The target is the ribonuclease VapC from Verrucomicrobiota.

Target sequence: MILDTCALLWLPSGDPRLTPQARERLAAERTVSFCAISAFEIALKVRDRKLELPLPPARWVRAMVDHYGLTEIPLDAELCAAAAALPPYHRDPADRFIIAAAQRLRLPVVTVDQRFAAYGVELVH

Starting nanobody, numbered sequentially along the chain: EVQLVESGGGLVQPGGSLRLSCAASGFTSRINSMAWFRQAPGKEREFVAESYRRGYIEYGASVVGRFTMSRDDSKNTVYLQMNSLRAEDTAVYYCAAVTFTVSGPIEEYWGQGTLVTVSS

All structures, gains, losses and ties described here are computed, not measured.

The first design replaces E with V at position 108, in the binder's CDR3, and the model expects binding to be about the same. E108 forms a salt bridge with target R59 and rests against L55. Valine gives up the bridge but covers both P54 and L55, while binder F37 and F47 gain contacts nearby and binder R54 loses its hold on target D66. The changes seem to cancel, and the starting design stays.

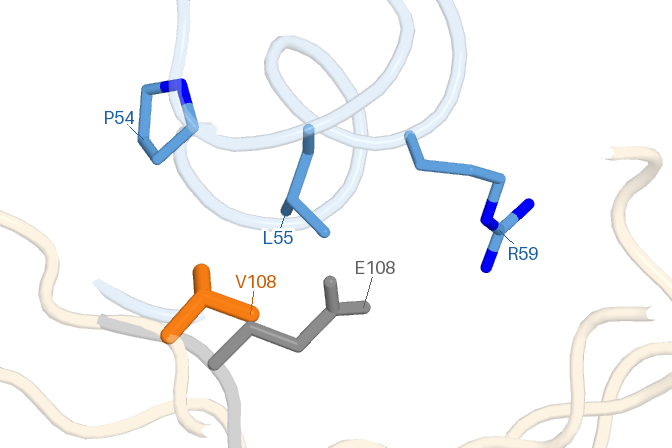
E to V at position 108 beside target P54, L55 and R59, with the old side chain gray, the new one orange and target residues blue. Only one of the repeated predictions is pictured each time, with dashes for its possible hydrogen bonds; the text goes by what most predictions agree on, which may be fewer bonds.

Next comes F to G at position 100, also in CDR3. Predicted binding is badly impaired. The ring lies against target A63, M64, H67 and Y68, a largely nonpolar helical surface. Glycine has no side chain to cover it, and the model can no longer place the binder reliably.

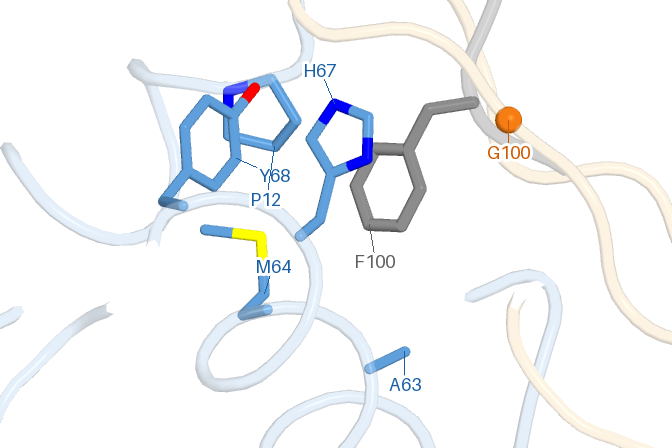
F to G at position 100, with target A63, M64, H67 and Y68.

With R to Y at position 53, in CDR2, predicted affinity falls far below the best design so far. R53 only grazes target D66, so direct contacts do little to explain why the pose becomes uncertain. Losing a positive charge near that aspartate may matter.

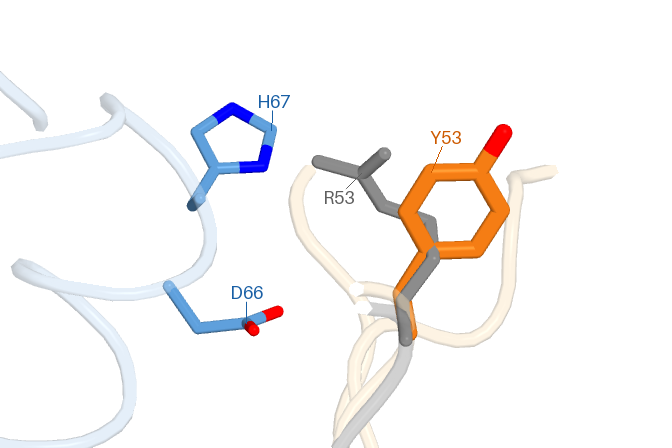
R to Y at position 53, with target D66 and H67.

Following E to S at position 50, R to E at position 53 and F to D at position 100, the complex is predicted to be much less stable, with no dependable pose. Together they remove E50's salt bridge to target R59, put an acid near D66 and swap a ring for a charge at the nonpolar patch. Any of these could hurt.

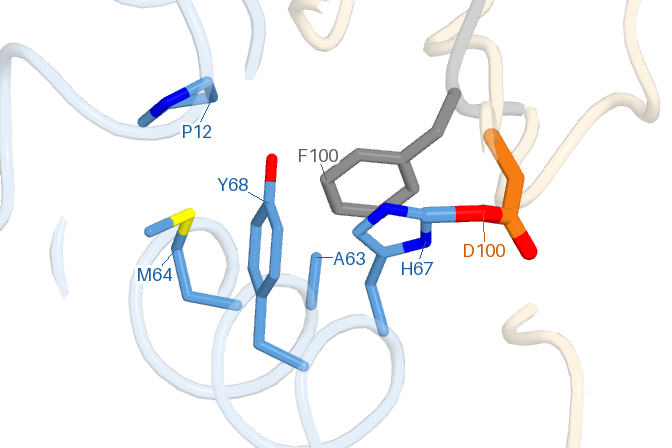
F to D at position 100, with target A63, M64, H67 and Y68.

Given F to L at position 100, the model expects greatly diminished binding and finds no clear docking arrangement. Leucine keeps the hydrophobic character, so in this version of the loop the size or flat shape of the ring probably counts too.

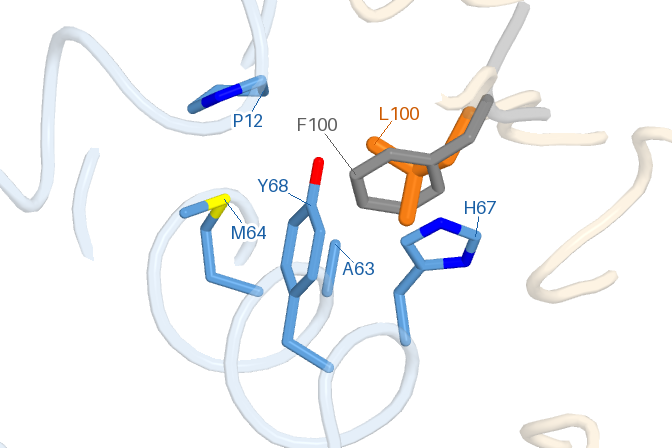
F to L at position 100, with target A63, M64, H67 and Y68.

Another design combines A to D at position 35, Y to N at position 52 and G to I at position 104. Its predicted binding is severely impaired and its placement unresolved. A35 and G104 only brush target R59 and P12, respectively, whereas Y52 lies across R62, A63 and D66. Losing that ring is a plausible cause, but so is crowding at either small residue.

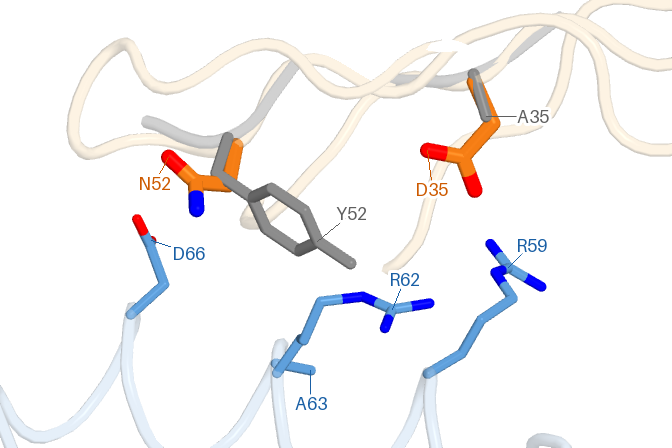
Y to N at position 52 and A to D at position 35, laid onto the earlier pose, with target R59, R62, A63 and D66.

For F to K at position 100, computed affinity drops far below the best design so far, again without a trustworthy pose. A flexible, charged lysine seems a poor stand-in for the ring against target A63, M64, H67 and Y68.

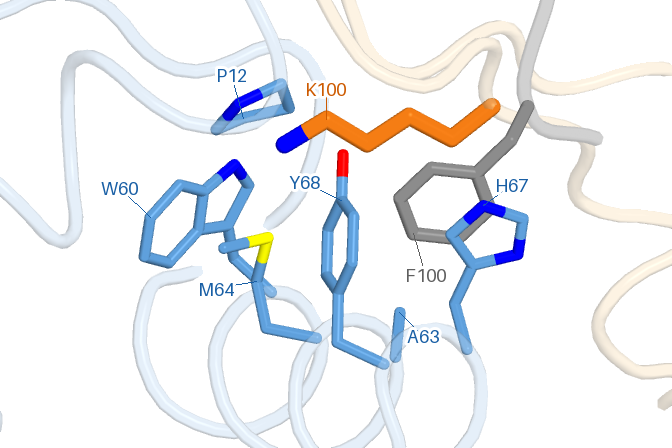
F to K at position 100, laid onto the earlier pose, with target A63, M64, H67 and Y68.

After G to S at position 104, the modelled complex is far less stable and its geometry uncertain. The faint contact between G104 and target P12 hardly explains this. Glycine can adopt backbone angles that other residues resist, and CDR3 may need that freedom here.

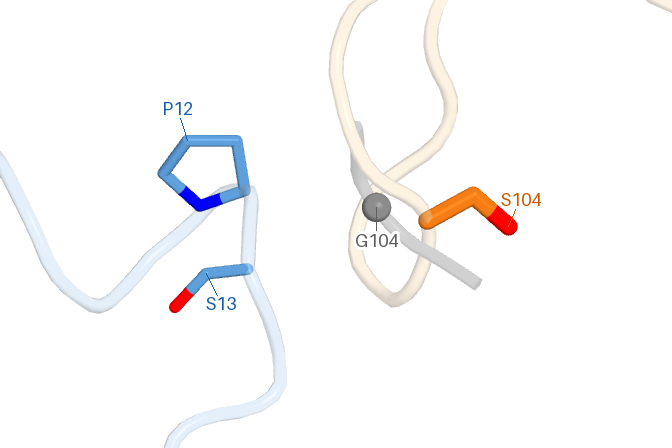
G to S at position 104, with target P12 and S13.

Given R to K at position 53, the model expects improved binding. Where arginine only grazes target D66, the lysine residue hydrogen bonds to it through its backbone, and binder N32 comes to rest against H67. Lysine keeps the charge that tyrosine lacked, and its slimmer tip may let the loop settle closer. This becomes the best design so far.

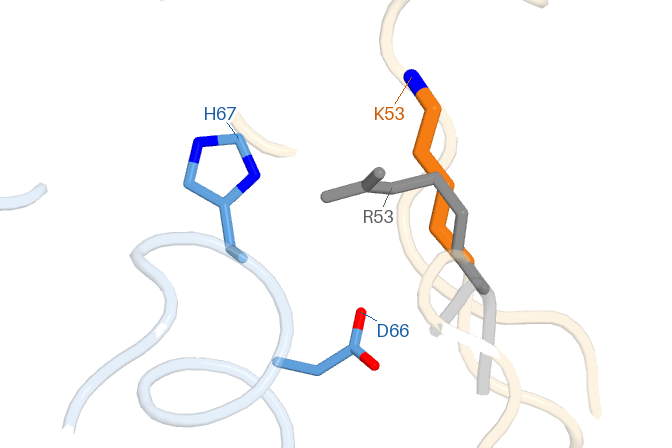
R to K at position 53, with target D66 and H67.

On that background, Y to F at position 52 impairs predicted binding. Without its hydroxyl, the ring still meets target R62 and D66 but leaves A63. Binder E58 gains a salt bridge to R62, apparently too little to compensate, and the replacement is set aside.

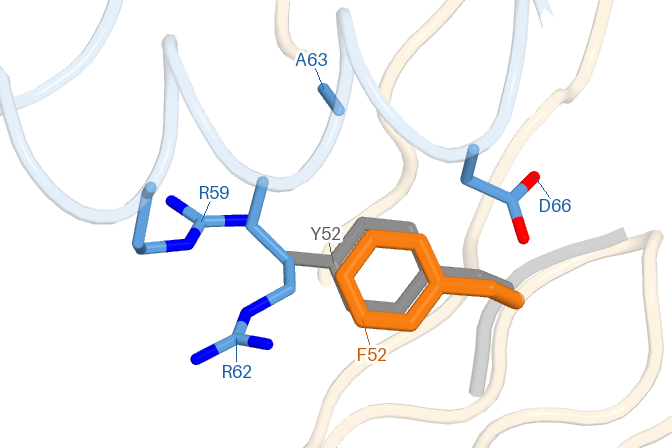
Y to F at position 52, with target R59, R62, A63 and D66.

The next design joins Y to F at position 52, S to P at position 103 and E to V at position 108. Predicted affinity rises above the best design so far. F52 lies on target R62 and D66, P103 only skims P12 and G14, and V108 trades the R59 salt bridge for contact with P54 alongside L55. In the binder's framework, F37 gains target L55 and P56, and F47 gains R59, while binder K53 and R54 lose their backbone hydrogen bonds to D66.

Broader nonpolar contact may outweigh those losses, and proline may stiffen CDR3. Neither F52 nor V108 helped alone, and P103 is untested alone, so the credit belongs to the set. All three carry forward.

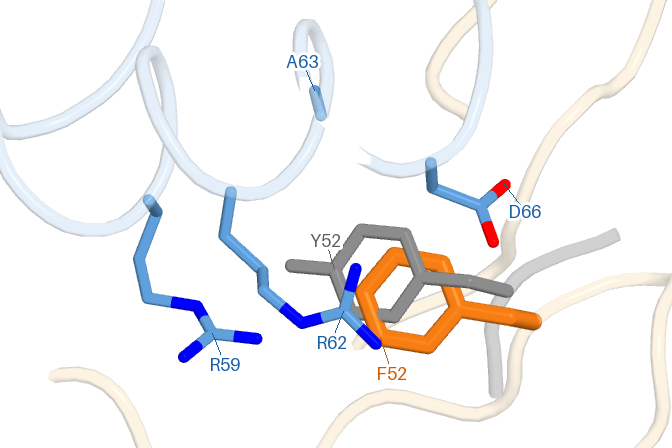
Y to F at position 52, with target R59, R62, A63 and D66.

Following F to Q at position 52, the complex is computed to be much less stable. Glutamine keeps contact with target D66 but loses R62, and binder E58 also stops resting against that arginine. An aromatic face likely supports the long arginine side chain in a way a flexible amide cannot.

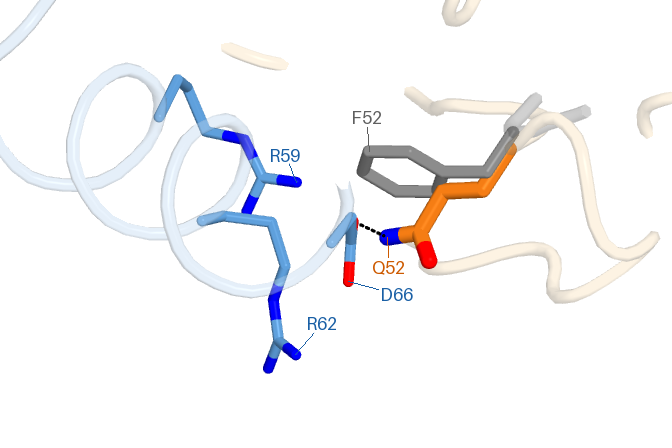
F to Q at position 52, with target R59, R62 and D66.

F to G at position 100 now returns on the updated binder, and the model expects improved binding. The ring's contacts with target A63, H67 and Y68 shrink to a light touch on H67. In exchange, binder V102 settles against H67, and the backbone of G104 hydrogen bonds to H67 and Y68. Binder N32 loses a hydrogen bond to D66, and V98 and I106 ease away from target L55 and P54, respectively.

This same replacement was very damaging in the starting design. The intervening changes presumably allow CDR3 to lie differently, with its backbone taking over part of the ring's job. G100 joins the best design so far.

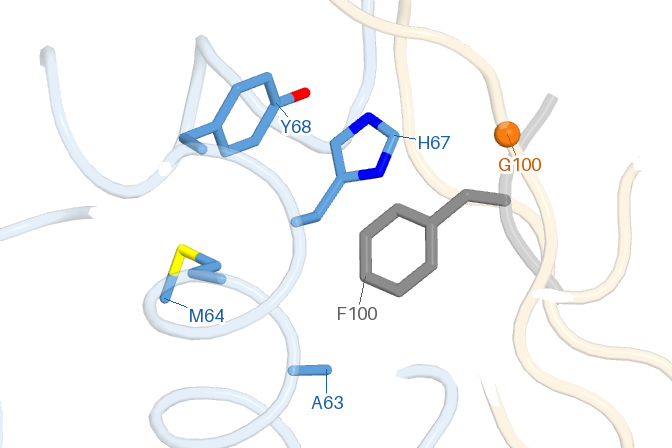
F to G at position 100, with target A63, M64, H67 and Y68.

With R to G at position 54, V to R at position 102 and I to G at position 106, predicted binding is heavily impaired and no convincing pose emerges. Binder R54 has no steady contact by now, and V102 rests on target H67. I106 nestles among target P12, W60, A63, M64, H67 and Y68, with a hydrogen bond between its backbone and that of P12. Emptying this pocket is the likeliest cause, though the design does not isolate it.

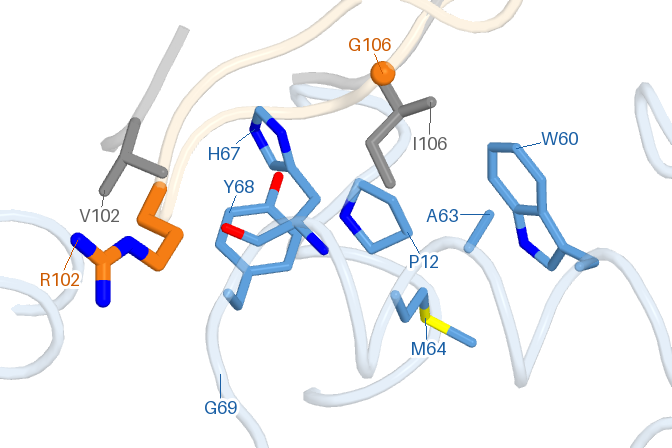
I to G at position 106 and V to R at position 102, laid onto the earlier pose, with target P12, W60, M64, H67 and Y68.

For T to K at position 101, predicted affinity roughly matches the best design so far. Both residues only brush target H67, suggesting that this side chain points mostly away from the interface. T101 stays.

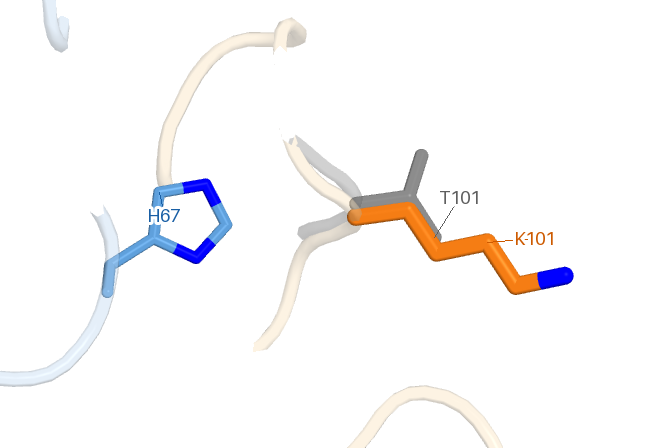
T to K at position 101, with target H67.

After I to Y at position 106, the modelled complex is far less stable, and the binder has no reliable placement. The pocket around target W60, M64 and Y68 accommodates a compact, branched side chain. Tyrosine is probably too long, and its hydroxyl may lack a partner.

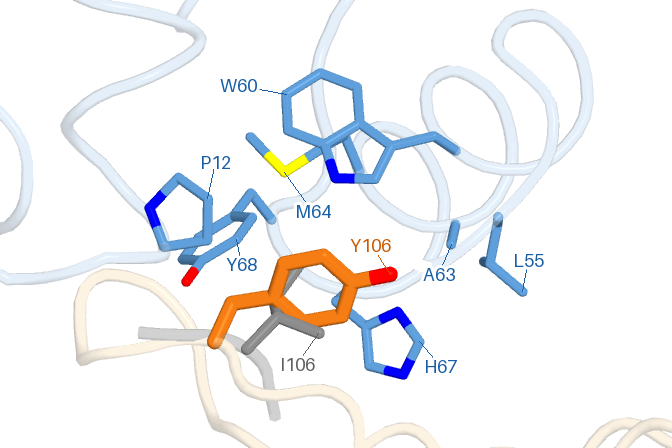
I to Y at position 106, with target P12, W60, M64, H67 and Y68.

Given F to D at position 52, V to F at position 98 and T to N at position 101, the model expects sharply diminished binding and cannot settle on a pose. Aspartate removes the ring from target R62 and brings a like charge toward D66. F98 adds bulk where valine only skims L55 and A63, while position 101 has little contact to lose. Their separate effects are unknown.

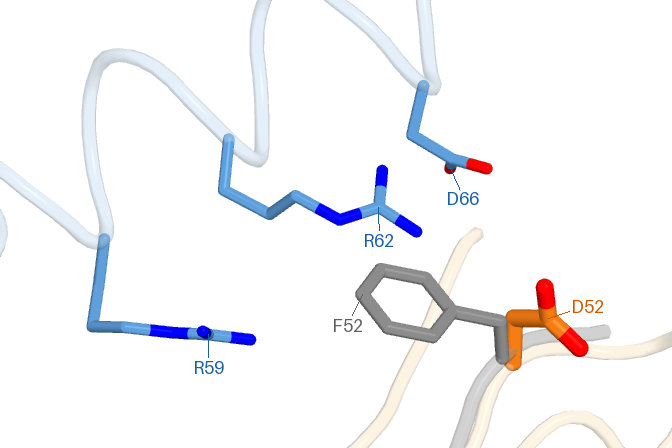
F to D at position 52, laid onto the earlier pose, with target R59, R62 and D66.

The best design overall carries F52, K53, G100, P103 and V108. It is predicted to bind far better than the start, with a confidently modelled interface.

Final sequence: EVQLVESGGGLVQPGGSLRLSCAASGFTSRINSMAWFRQAPGKEREFVAESFKRGYIEYGASVVGRFTMSRDDSKNTVYLQMNSLRAEDTAVYYCAAVTGTVPGPIEVYWGQGTLVTVSS

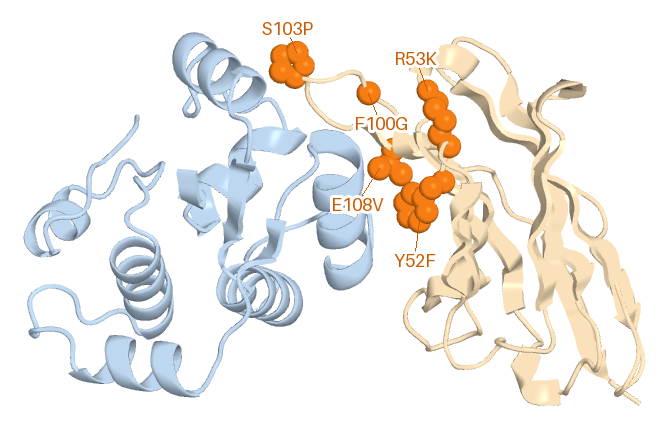
The final complex, with the target pale blue, the binder pale orange and side chains that differ from the start as orange spheres.

The predictions favor a binder that covers this target's nonpolar surface and pairs with its arginines. Binder I106 fills the pocket lined by target P12, W60, A63, M64, H67 and Y68, while V108, F37 and W110 cover the P54 to P56 loop. The acids E50 and E58 meet target R59, with E58 also reaching R62. Position 52 favors an aromatic ring against R62 and D66, and lysine fares best among the residues tried at 53. At target H67, the favored arrangement uses binder N32, V102 and the backbone of G104, which also reaches Y68.

The predictions argue against a small polar residue at 52, tyrosine at 53 or 106, and even serine in place of G104. Position 100 depends on its surroundings: the starting binder favors phenylalanine over every alternative tried, while the later one favors glycine.